A binder to this site on the AlpA family phage regulatory protein from an unclassified Hyphomicrobium faced a mixed chemical problem. Helices offered nonpolar side chains interspersed with arginines and a histidine, while an adjoining proline-rich loop exposed both hydrocarbon and polar backbone. Covering such a surface meant displacing water without leaving polar groups short of partners.

Target sequence: MLDTGGQNDCRAQTIPSGLLSGRAVSRRIVFSLPHITRLEQAGAFPRRRILGPARIAWSADEITAWMQSKLNARGACPFYGPTPLLGTQDRFLSKRDVSRLVVYSGRHIDTLERSGRFPRRIAIGAHRRVYLAREIAHWIATRPTALPGDTA

Starting nanobody sequence: QVQLQESGGGLVQAGGSLRLSCAASGNISSDAEMGWYRQAPGKEREFVAGIIDRSNTNYADSVKGRFTISRDNAKNTVYLQMNSLKPEDTAVYYCAVLEFDFDDGDRMKFYWGQGTQVTVSS

Folding the sequences together gives this model.
């Protein structure tokens, strides 16, 4: 402990796995940079690091921990067991991203989710709901297969 | 192209153990999840366990505490140690590699093995 007894001091001594640009953070958690700034100002998001003039970044480990907290608050997904432990490679997906991947309309996704037949969305802000990419992949991997002419 | 070959299945009595192996040929991203799925007769395929690295593993509730997944990147091989086996674990077990790359046209790449039968007698 270098100077204060708190979580900031512990994290300051940790070697982060890497740094993320604002664009990388924005893609990973599906928030615009202005929205991220508002969350930081409210004390609801990991603080940016100043690397030099006009150079800012975030710790990948801190972003992952923030994502993990949102996933934990959602709770378990009934299809696939407990919430996974996230790594720095994990990312969130918008409903639009998911719609493209599973080839379903957003309305169809809403219907499946309400009936407990789809990964549950994660609340990351007052009006922002996202999905965990790895849970979507697992859902896709468990879809029934068929030969032409078969019935499910 | 990635090809997967499972081994280690067989017949075992309840309470017994088996170790499944899955060797991959070809290049697998270090970010890819390797894992195991299973399908019992008349049931949908279900997730069993997945691993990206030693600190990033996930298990279905039905197997947590009994099954352990591990990965040997030098051999391109994933293992599933199955202990305290139950008749409900009887299924064909499939090895899978899931690669997820939204930066390359929002692609998911799935590679599947042929499956190995695990039968747990009561």
């Amino acid at each position: 402990m270098l100077d204060t007894g708190g979580q900031n001091d512990c994290r300051a001594q940790t070697i982060p796995s890497g740094l993320l640009s604002g664009r990388a953070v924005s893609r990973r958690i599906v928030f615009s940079l202005p929205h991220i700034t508002r969350l930081e100002q409210a004390g609801a998001f990991p603080r940016r690091r100043i690397l030099g003039p006009a150079r800012i970044a975030w710790s990948a480990d801190e972003i992952t921990a923030w994502m993990q907290s949102k996933l934990n608050a959602r709770g378990a997904c009934p299809f696939y067991g407990p919430t996974p432990l996230l790594g720095t490679q994990d990312r969130f997906l918008s409903k639009r991203d998911v719609s493209r991947l599973v080839v379903y309309s957003g309305r169809h996704i809403d219907t499946l989710e309400r009936s407990g037949r789809f990964p549950r969305r994660i609340a990351i802000g007052a009006h922002r709901r996202v999905y965990l990419a790895r849970e979507i992949a697992h859902w896709i991997a468990t879809r029934p297969t068929a030969l032409p002419g078969d019935t499910a | 192209q990635v090809q997967l070959q499972e081994s280690g299945g067989g017949l075992v009595q309840a309470g017994g153990s088996l170790r499944l192996s899955c060797a991959a040929s070809g290049n697998i991203s270090s970010d890819a999840e390797m894992g195991w799925y299973r399908q019992a007769p008349g049931k949908e395929r279900e997730f069993v366990a997945g691993i990206i690295d030693r600190s990033n593993t996930n298990y279905a509730d039905s197997v947590k505490g009994r099954f352990t997944i591990s990965r040997d990147n030098a051999k391109n091989t994933v293992y599933l140690q199955m202990n305290s086996l139950k008749p409900e674990d009887t299924a064909v077990y499939y090895c899978a590699v899931l690669e997820f790359d939204f930066d390359d046209g929002d692609r998911m790449k799935f590679y599947w093995g042929q499956g190995t039968q695990v039968t747990v007698s009561s």

Residues were numbered sequentially along each chain, not by an antibody scheme. All structures and binding changes described here were a computational model's predictions, not experimental observations.

In the starting complex, the nanobody's CDR3 loop laid Leu98, Phe100, Met108 and Phe110 along the target helix running from Ala133 to Thr142, with framework aromatics alongside. CDR1 reached target Gln89 and His138, and CDR2 met target Pro84 and Arg134. Each mutant was built from, and compared with, the best design so far, called the incumbent.

## Mutant 1: R54E

The CDR2 edit R54E was predicted to be harmless, but brought no gain. Neither the arginine nor the glutamate held a steady contact with the target, which probably explained why even a charge reversal mattered so little. The starting design remained the incumbent.

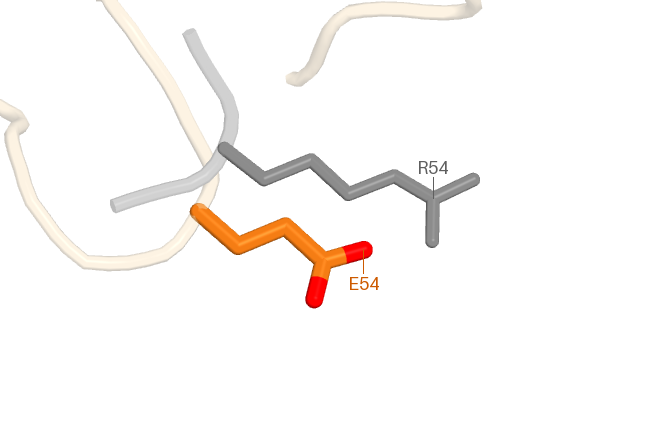
R54E is shown with the old side chain gray and the new one orange; target residues, blue in close-ups, were too distant to be drawn. Each close-up shows one of several predicted models, with close polar atoms joined by dashes; the text goes by what most predictions agree on, which may be fewer bonds.

## Mutant 2: I52L

I52L, also in CDR2, was computed to be neutral. Isoleucine rested against target Arg134, and leucine kept that contact while also reaching target Gln89. These isomers offered the same amount of hydrocarbon, and moving the branch apparently added little by itself. The edit was not kept.

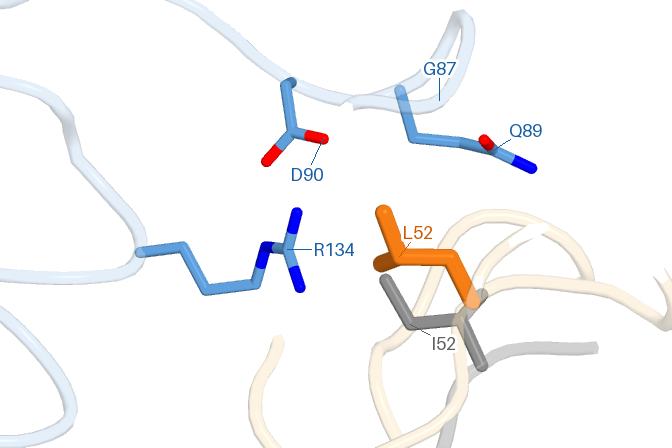
I52L is shown beside target Gly87, Gln89, Asp90 and Arg134.

## Mutant 3: M108F

In CDR3, M108F gave a predicted gain. Methionine lay against target Ile136, Ala137 and Ile140; phenylalanine retained these partners and extended to target Leu101. A broad, rigid ring plausibly covered this nonpolar patch better than a flexible chain, with less freedom to lose on binding. Although binder Phe100 lost contact with target Ala133, this mutant became the incumbent.

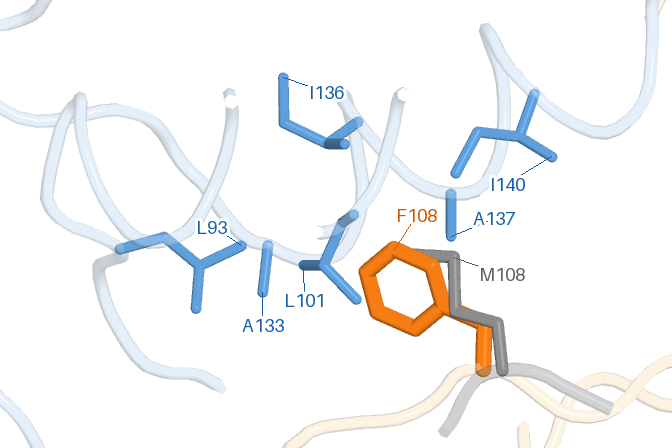
M108F is shown with target residues including Leu101, Ile136, Ala137 and Ile140.

## Mutant 4: F108W

Enlarging the same residue with F108W was predicted to be severely damaging. Phenylalanine had fitted against target Leu101, Ile136, Ala137 and Ile140, whereas the tryptophan mutant could not be placed reliably on the target. The larger indole may have exceeded the available room, though no trustworthy structure showed a clash. The incumbent kept Phe108.

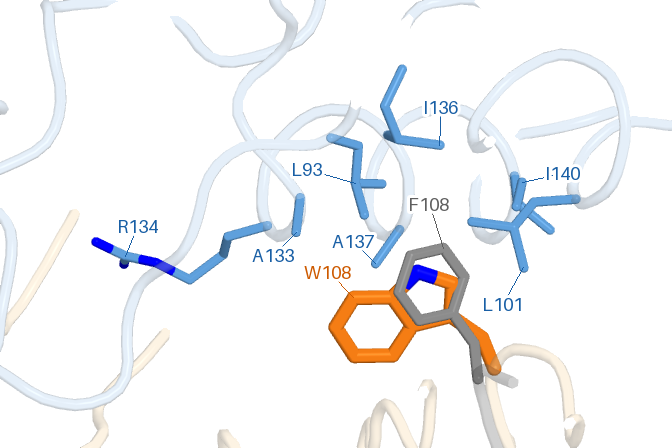
F108W is shown among target residues including Leu93, Leu101, Ile136 and Ile140.

## Mutant 5: D31P, E33D, F108G

Combining D31P and E33D in CDR1 with F108G in CDR3 produced a large predicted loss. In the incumbent, Asp31 touched target Gln89, Glu33 hydrogen-bonded to target His138, and Phe108 covered the nonpolar patch. The mutant had no dependable binding geometry and was discarded. Proline restricted the backbone, aspartate shortened the acid's reach and glycine removed the ring, so any of the three could have contributed.

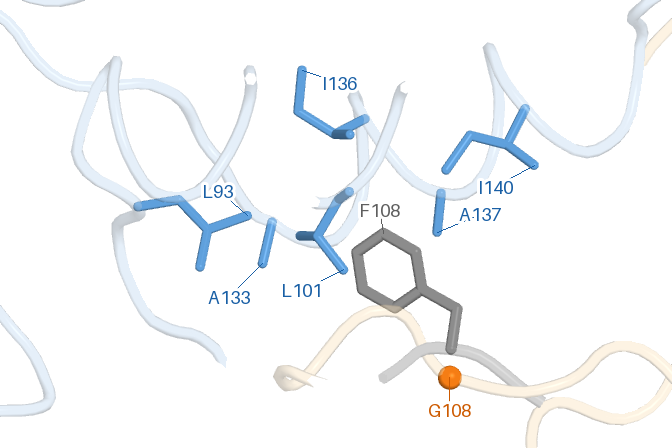
F108G is laid onto the incumbent's pose, near target Leu101, Ile136, Ala137 and Ile140.

## Mutant 6: L98P

L98P, near the start of CDR3, was computed to be strongly unfavorable. Leucine had sat against target Ala137, and with proline no convincing complex emerged. Because proline lacks a backbone NH and fits poorly in most strands, it may have distorted the base of the loop as well as shrinking a nonpolar contact. The incumbent stood.

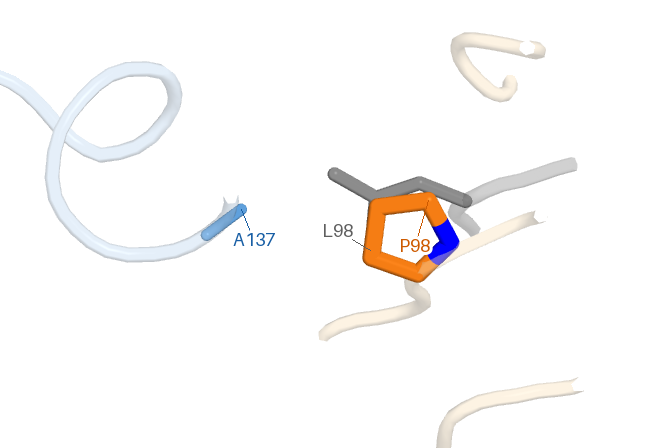
L98P is shown next to target Ala137.

## Mutant 7: Y59W

At the end of CDR2, Y59W was predicted to be tolerated, with essentially no change. Tyrosine only grazed target Tyr80, and tryptophan only grazed target Pro82. The position seemed too peripheral for a larger ring to bury useful surface, and the edit was left behind.

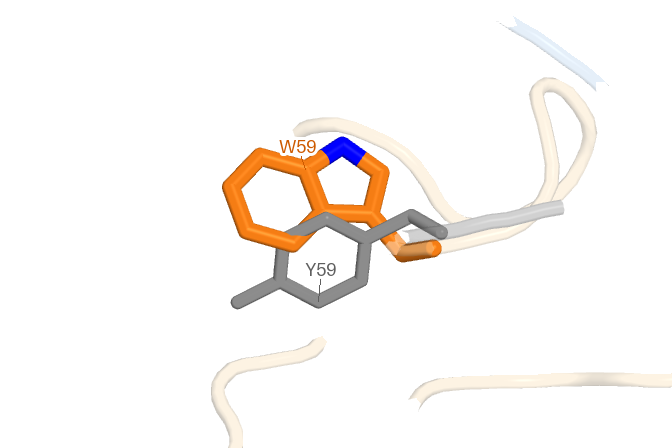
Y59W is shown with no target residue near enough to be drawn.

## Mutant 8: L98Y, D103E

The CDR3 pair L98Y and D103E was predicted to be harmful. Binder Tyr98 kept leucine's contact with target Ala137 and added target Arg134, while Glu103 gave up aspartate's faint touch on target Arg27. Nearby, binder Phe100 gained target Arg91 and binder Phe102 lost target Ala133. The bulkier tyrosine may have disturbed the loop's packing, but neither edit was tested alone. The pair was dropped.

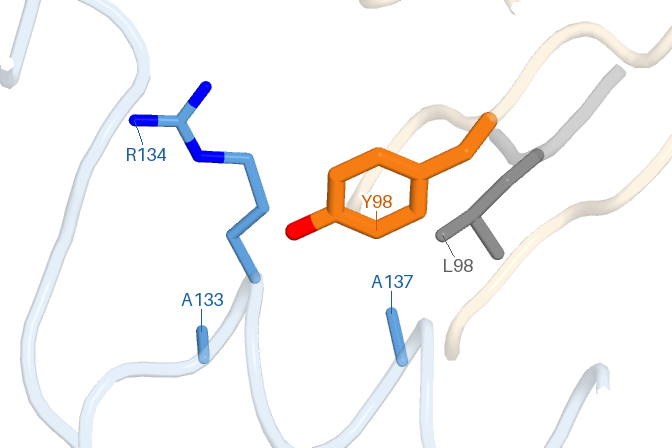
L98Y is shown with target Ala133, Arg134 and Ala137.

## Mutant 9: F100A, F110L

F100A and F110L, both in CDR3, together brought a steep predicted loss. Binder Phe100 had leaned on target Arg134, and binder Phe110 had covered target Ala137, Ile140 and Ala141. With the smaller side chains, the nanobody's placement became uncertain. At least one ring probably supplied important coverage of the helix, and the incumbent retained both.

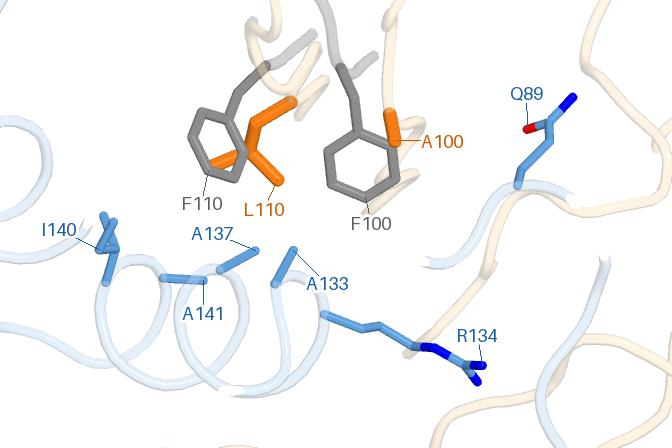
F100A and F110L are shown with target residues including Arg134, Ala137, Ile140 and Ala141.

## Mutant 10: R54E, T57P, D103E

R54E and T57P in CDR2, joined by D103E in CDR3, were predicted to be helpful. None of the new residues steadily touched the target. Glancing contacts from binder Thr57 to target Leu85 and from binder Asp103 to target Arg27 disappeared. Elsewhere, binder Phe100 gained target Leu101, binder Phe102 left target Ala133, and binder Asn56 lost its hydrogen bond to target Arg134.

These contacts did not explain the result. Proline might have stiffened CDR2 in a useful shape, but only R54E had been tried alone, without effect. All three edits entered the new incumbent.

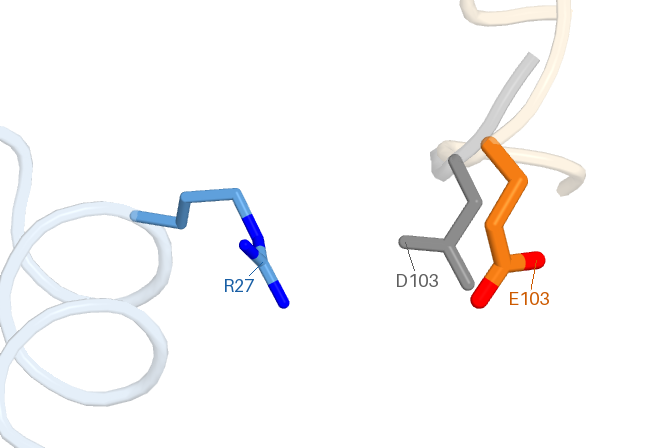
D103E is shown with target Arg27.

## Mutant 11: I52L, N56V

Pairing I52L with N56V in CDR2 was predicted to be advantageous. Leucine met target Gln89 and Arg134, just as isoleucine did in the incumbent. Binder Asn56 had merely brushed target Leu85, Leu86, Gly87 and Arg134, whereas valine settled against the first three. Binder Asn58 also gained a hydrogen bond to the backbone of target Leu85, and binder Asp106 a salt bridge to target Arg91, although binder Phe100 left target Leu101.

Valine plausibly suited this leucine-bearing loop better than an asparagine that had already lost its hydrogen bond. I52L had been neutral in an earlier background, but cooperation between the edits could not be excluded. Both were carried forward.

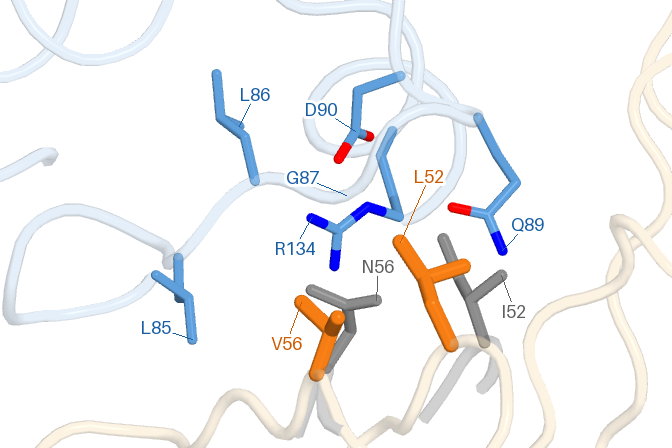
I52L and N56V are shown with target residues including Leu85, Leu86, Gly87, Gln89 and Arg134.

## Mutant 12: F102Y

The CDR3 edit F102Y was predicted to be harmless, without being an improvement. Phenylalanine lay against target Arg91, while tyrosine made no lasting contact. That contact therefore seemed to contribute little. The incumbent was unchanged.

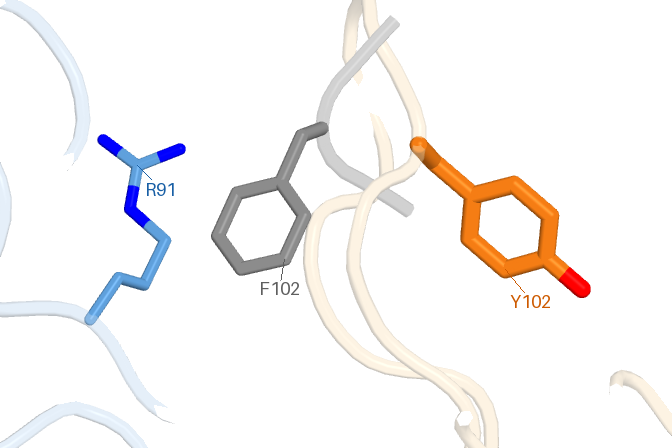
F102Y is shown beside target Arg91.

## Mutant 13: D31T, G105D, F108D

D31T in CDR1, with G105D and F108D in CDR3, was computed to be highly unfavorable. Binder Asp31 had contacted target Gln89, binder Gly105 had skimmed target Arg100 and Leu101, and binder Phe108 had covered target Leu101, Ala133, Ile136, Ala137 and Ile140. No reliable bound arrangement remained. Stripping water from a carboxylate to press it against hydrocarbon is costly, which made F108D a reasonable suspect, though the other edits could have shared the blame. None was kept.

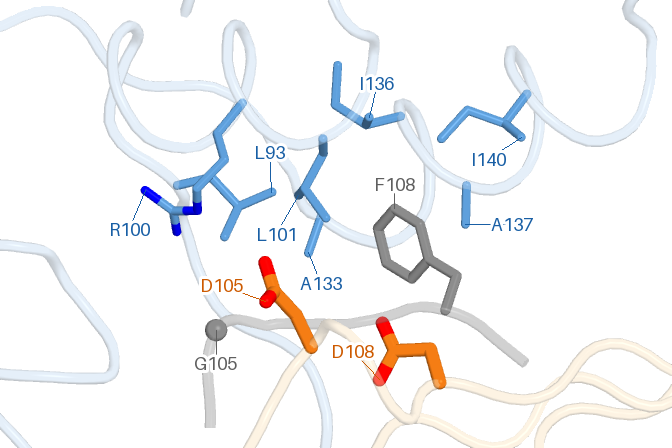
F108D and G105D are laid onto the incumbent's pose, near target Arg100, Leu101, Ile136 and Ile140.

## Mutant 14: D31Y, N58Y, G105I

D31Y, N58Y and G105I, one in each CDR, gave a large predicted loss. Binder Tyr31 still met target Gln89, and binder Ile105 reached target Leu93, Asp97 and Leu101. Binder Tyr58 kept target Pro84 and added Tyr80, but forfeited asparagine's packing and backbone hydrogen bond with target Leu85.

Other contacts rearranged too: binder Glu103 formed a salt bridge with target Arg27, while binder Asp106 lost its bridge to target Arg91 and binder Asp61 left target Pro82. The added contacts apparently failed to make up for those lost, a reminder that touching more of a target need not mean fitting it better. The incumbent stayed.

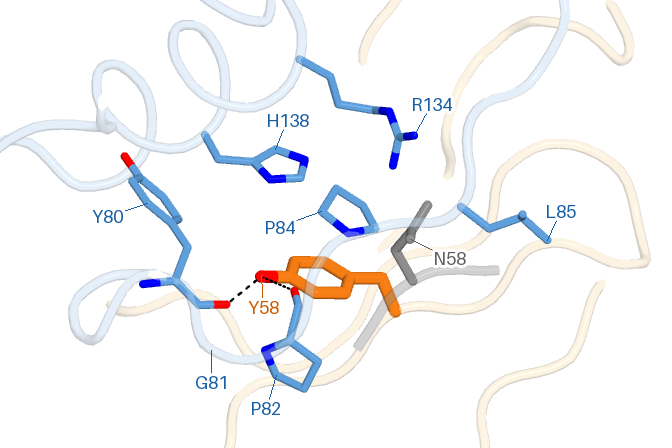
N58Y is shown with target residues including Tyr80, Pro84, Leu85 and Arg134.

## Mutant 15: L52A, D53N, N58T

The CDR2 edits L52A, D53N and N58T were predicted to be very damaging. Binder Ala52 kept target Gln89 but no longer reached Arg134, while binder position 53 remained marginal. Binder Thr58 hydrogen-bonded to target Arg134 instead of engaging Pro84 and Leu85. The nanobody shifted, and its Val56 came away from target Leu86 and Gly87.

As in the previous mutant, losing the bond to the target's Leu85 backbone accompanied the decline, suggesting a role for binder Asn58 without isolating it. The edits were rejected.

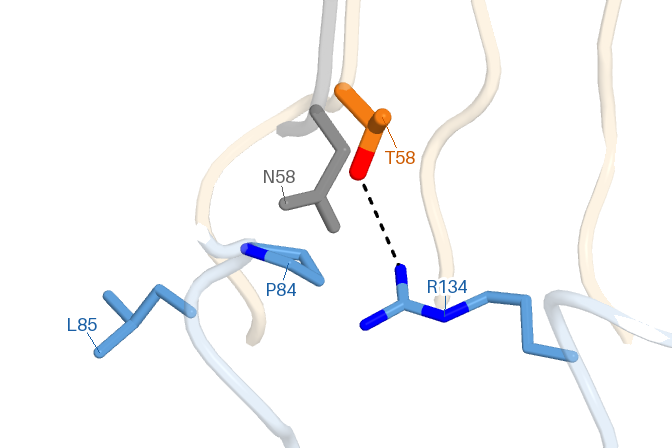
N58T is shown with target Pro84, Leu85 and Arg134.

## Mutant 16: E33S

In CDR1, E33S was predicted to be severely harmful. Glutamate had lain against target Arg134, formed a salt bridge with it and hydrogen-bonded to target His138. With serine, no credible complex was obtained. Short and uncharged, serine presumably could not serve those two partners. The incumbent retained Glu33.

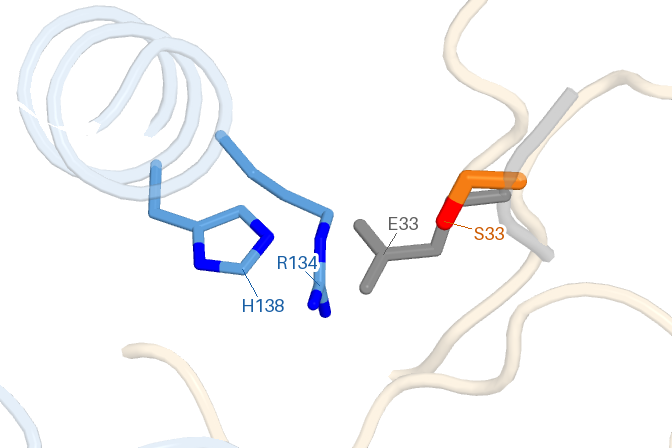
E33S is laid onto the incumbent's pose, beside target Arg134 and His138.

## The resulting design and what the target favored

The best design overall was mutant 11, which carried I52L, R54E, N56V, T57P, D103E and M108F. It represented a large predicted gain over the start, and its interface was modelled with confidence.

Final sequence: QVQLQESGGGLVQAGGSLRLSCAASGNISSDAEMGWYRQAPGKEREFVAGILDESVPNYADSVKGRFTISRDNAKNTVYLQMNSLKPEDTAVYYCAVLEFDFEDGDRFKFYWGQGTQVTVSS

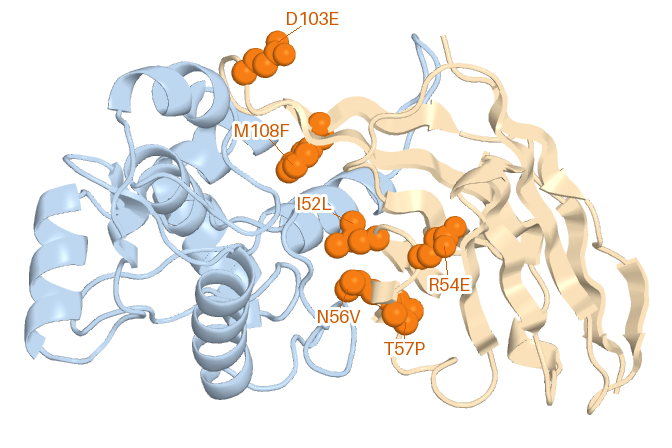
The whole final complex is shown with the target pale blue, the binder pale orange and the side chains that differ from the start as orange spheres.

The predictions favored a binder that covered the target's nonpolar helical surface with well-fitted hydrophobic side chains. At binder position 108, facing target Leu101, Ile136, Ala137 and Ile140, phenylalanine did better than methionine and far better than tryptophan. Leucine was the preferred residue tried at binder position 98, and the rings at 100 and 110 appeared valuable, although they were only removed together. Framework Tyr37, Phe47 and Trp112 extended this surface but were never varied.

Beside that patch, the predictions favored a long acidic side chain at binder position 33 to engage target Arg134 and His138. Along the target's loop, they favored compact, nonpolar valine at binder position 56, asparagine at 58 to bond with the backbone, and leucine or isoleucine at 52, though this evidence came mostly from combined edits. Binder positions 54, 59 and 102 tolerated the substitutions tried.

The clearest things to avoid were an oversized ring at binder position 108, proline at 98 and a short, neutral residue at 33. Combinations that put glycine or aspartate at 108, or replaced the binder's Asn58, were also computed to be strongly unfavorable, even when they created new contacts.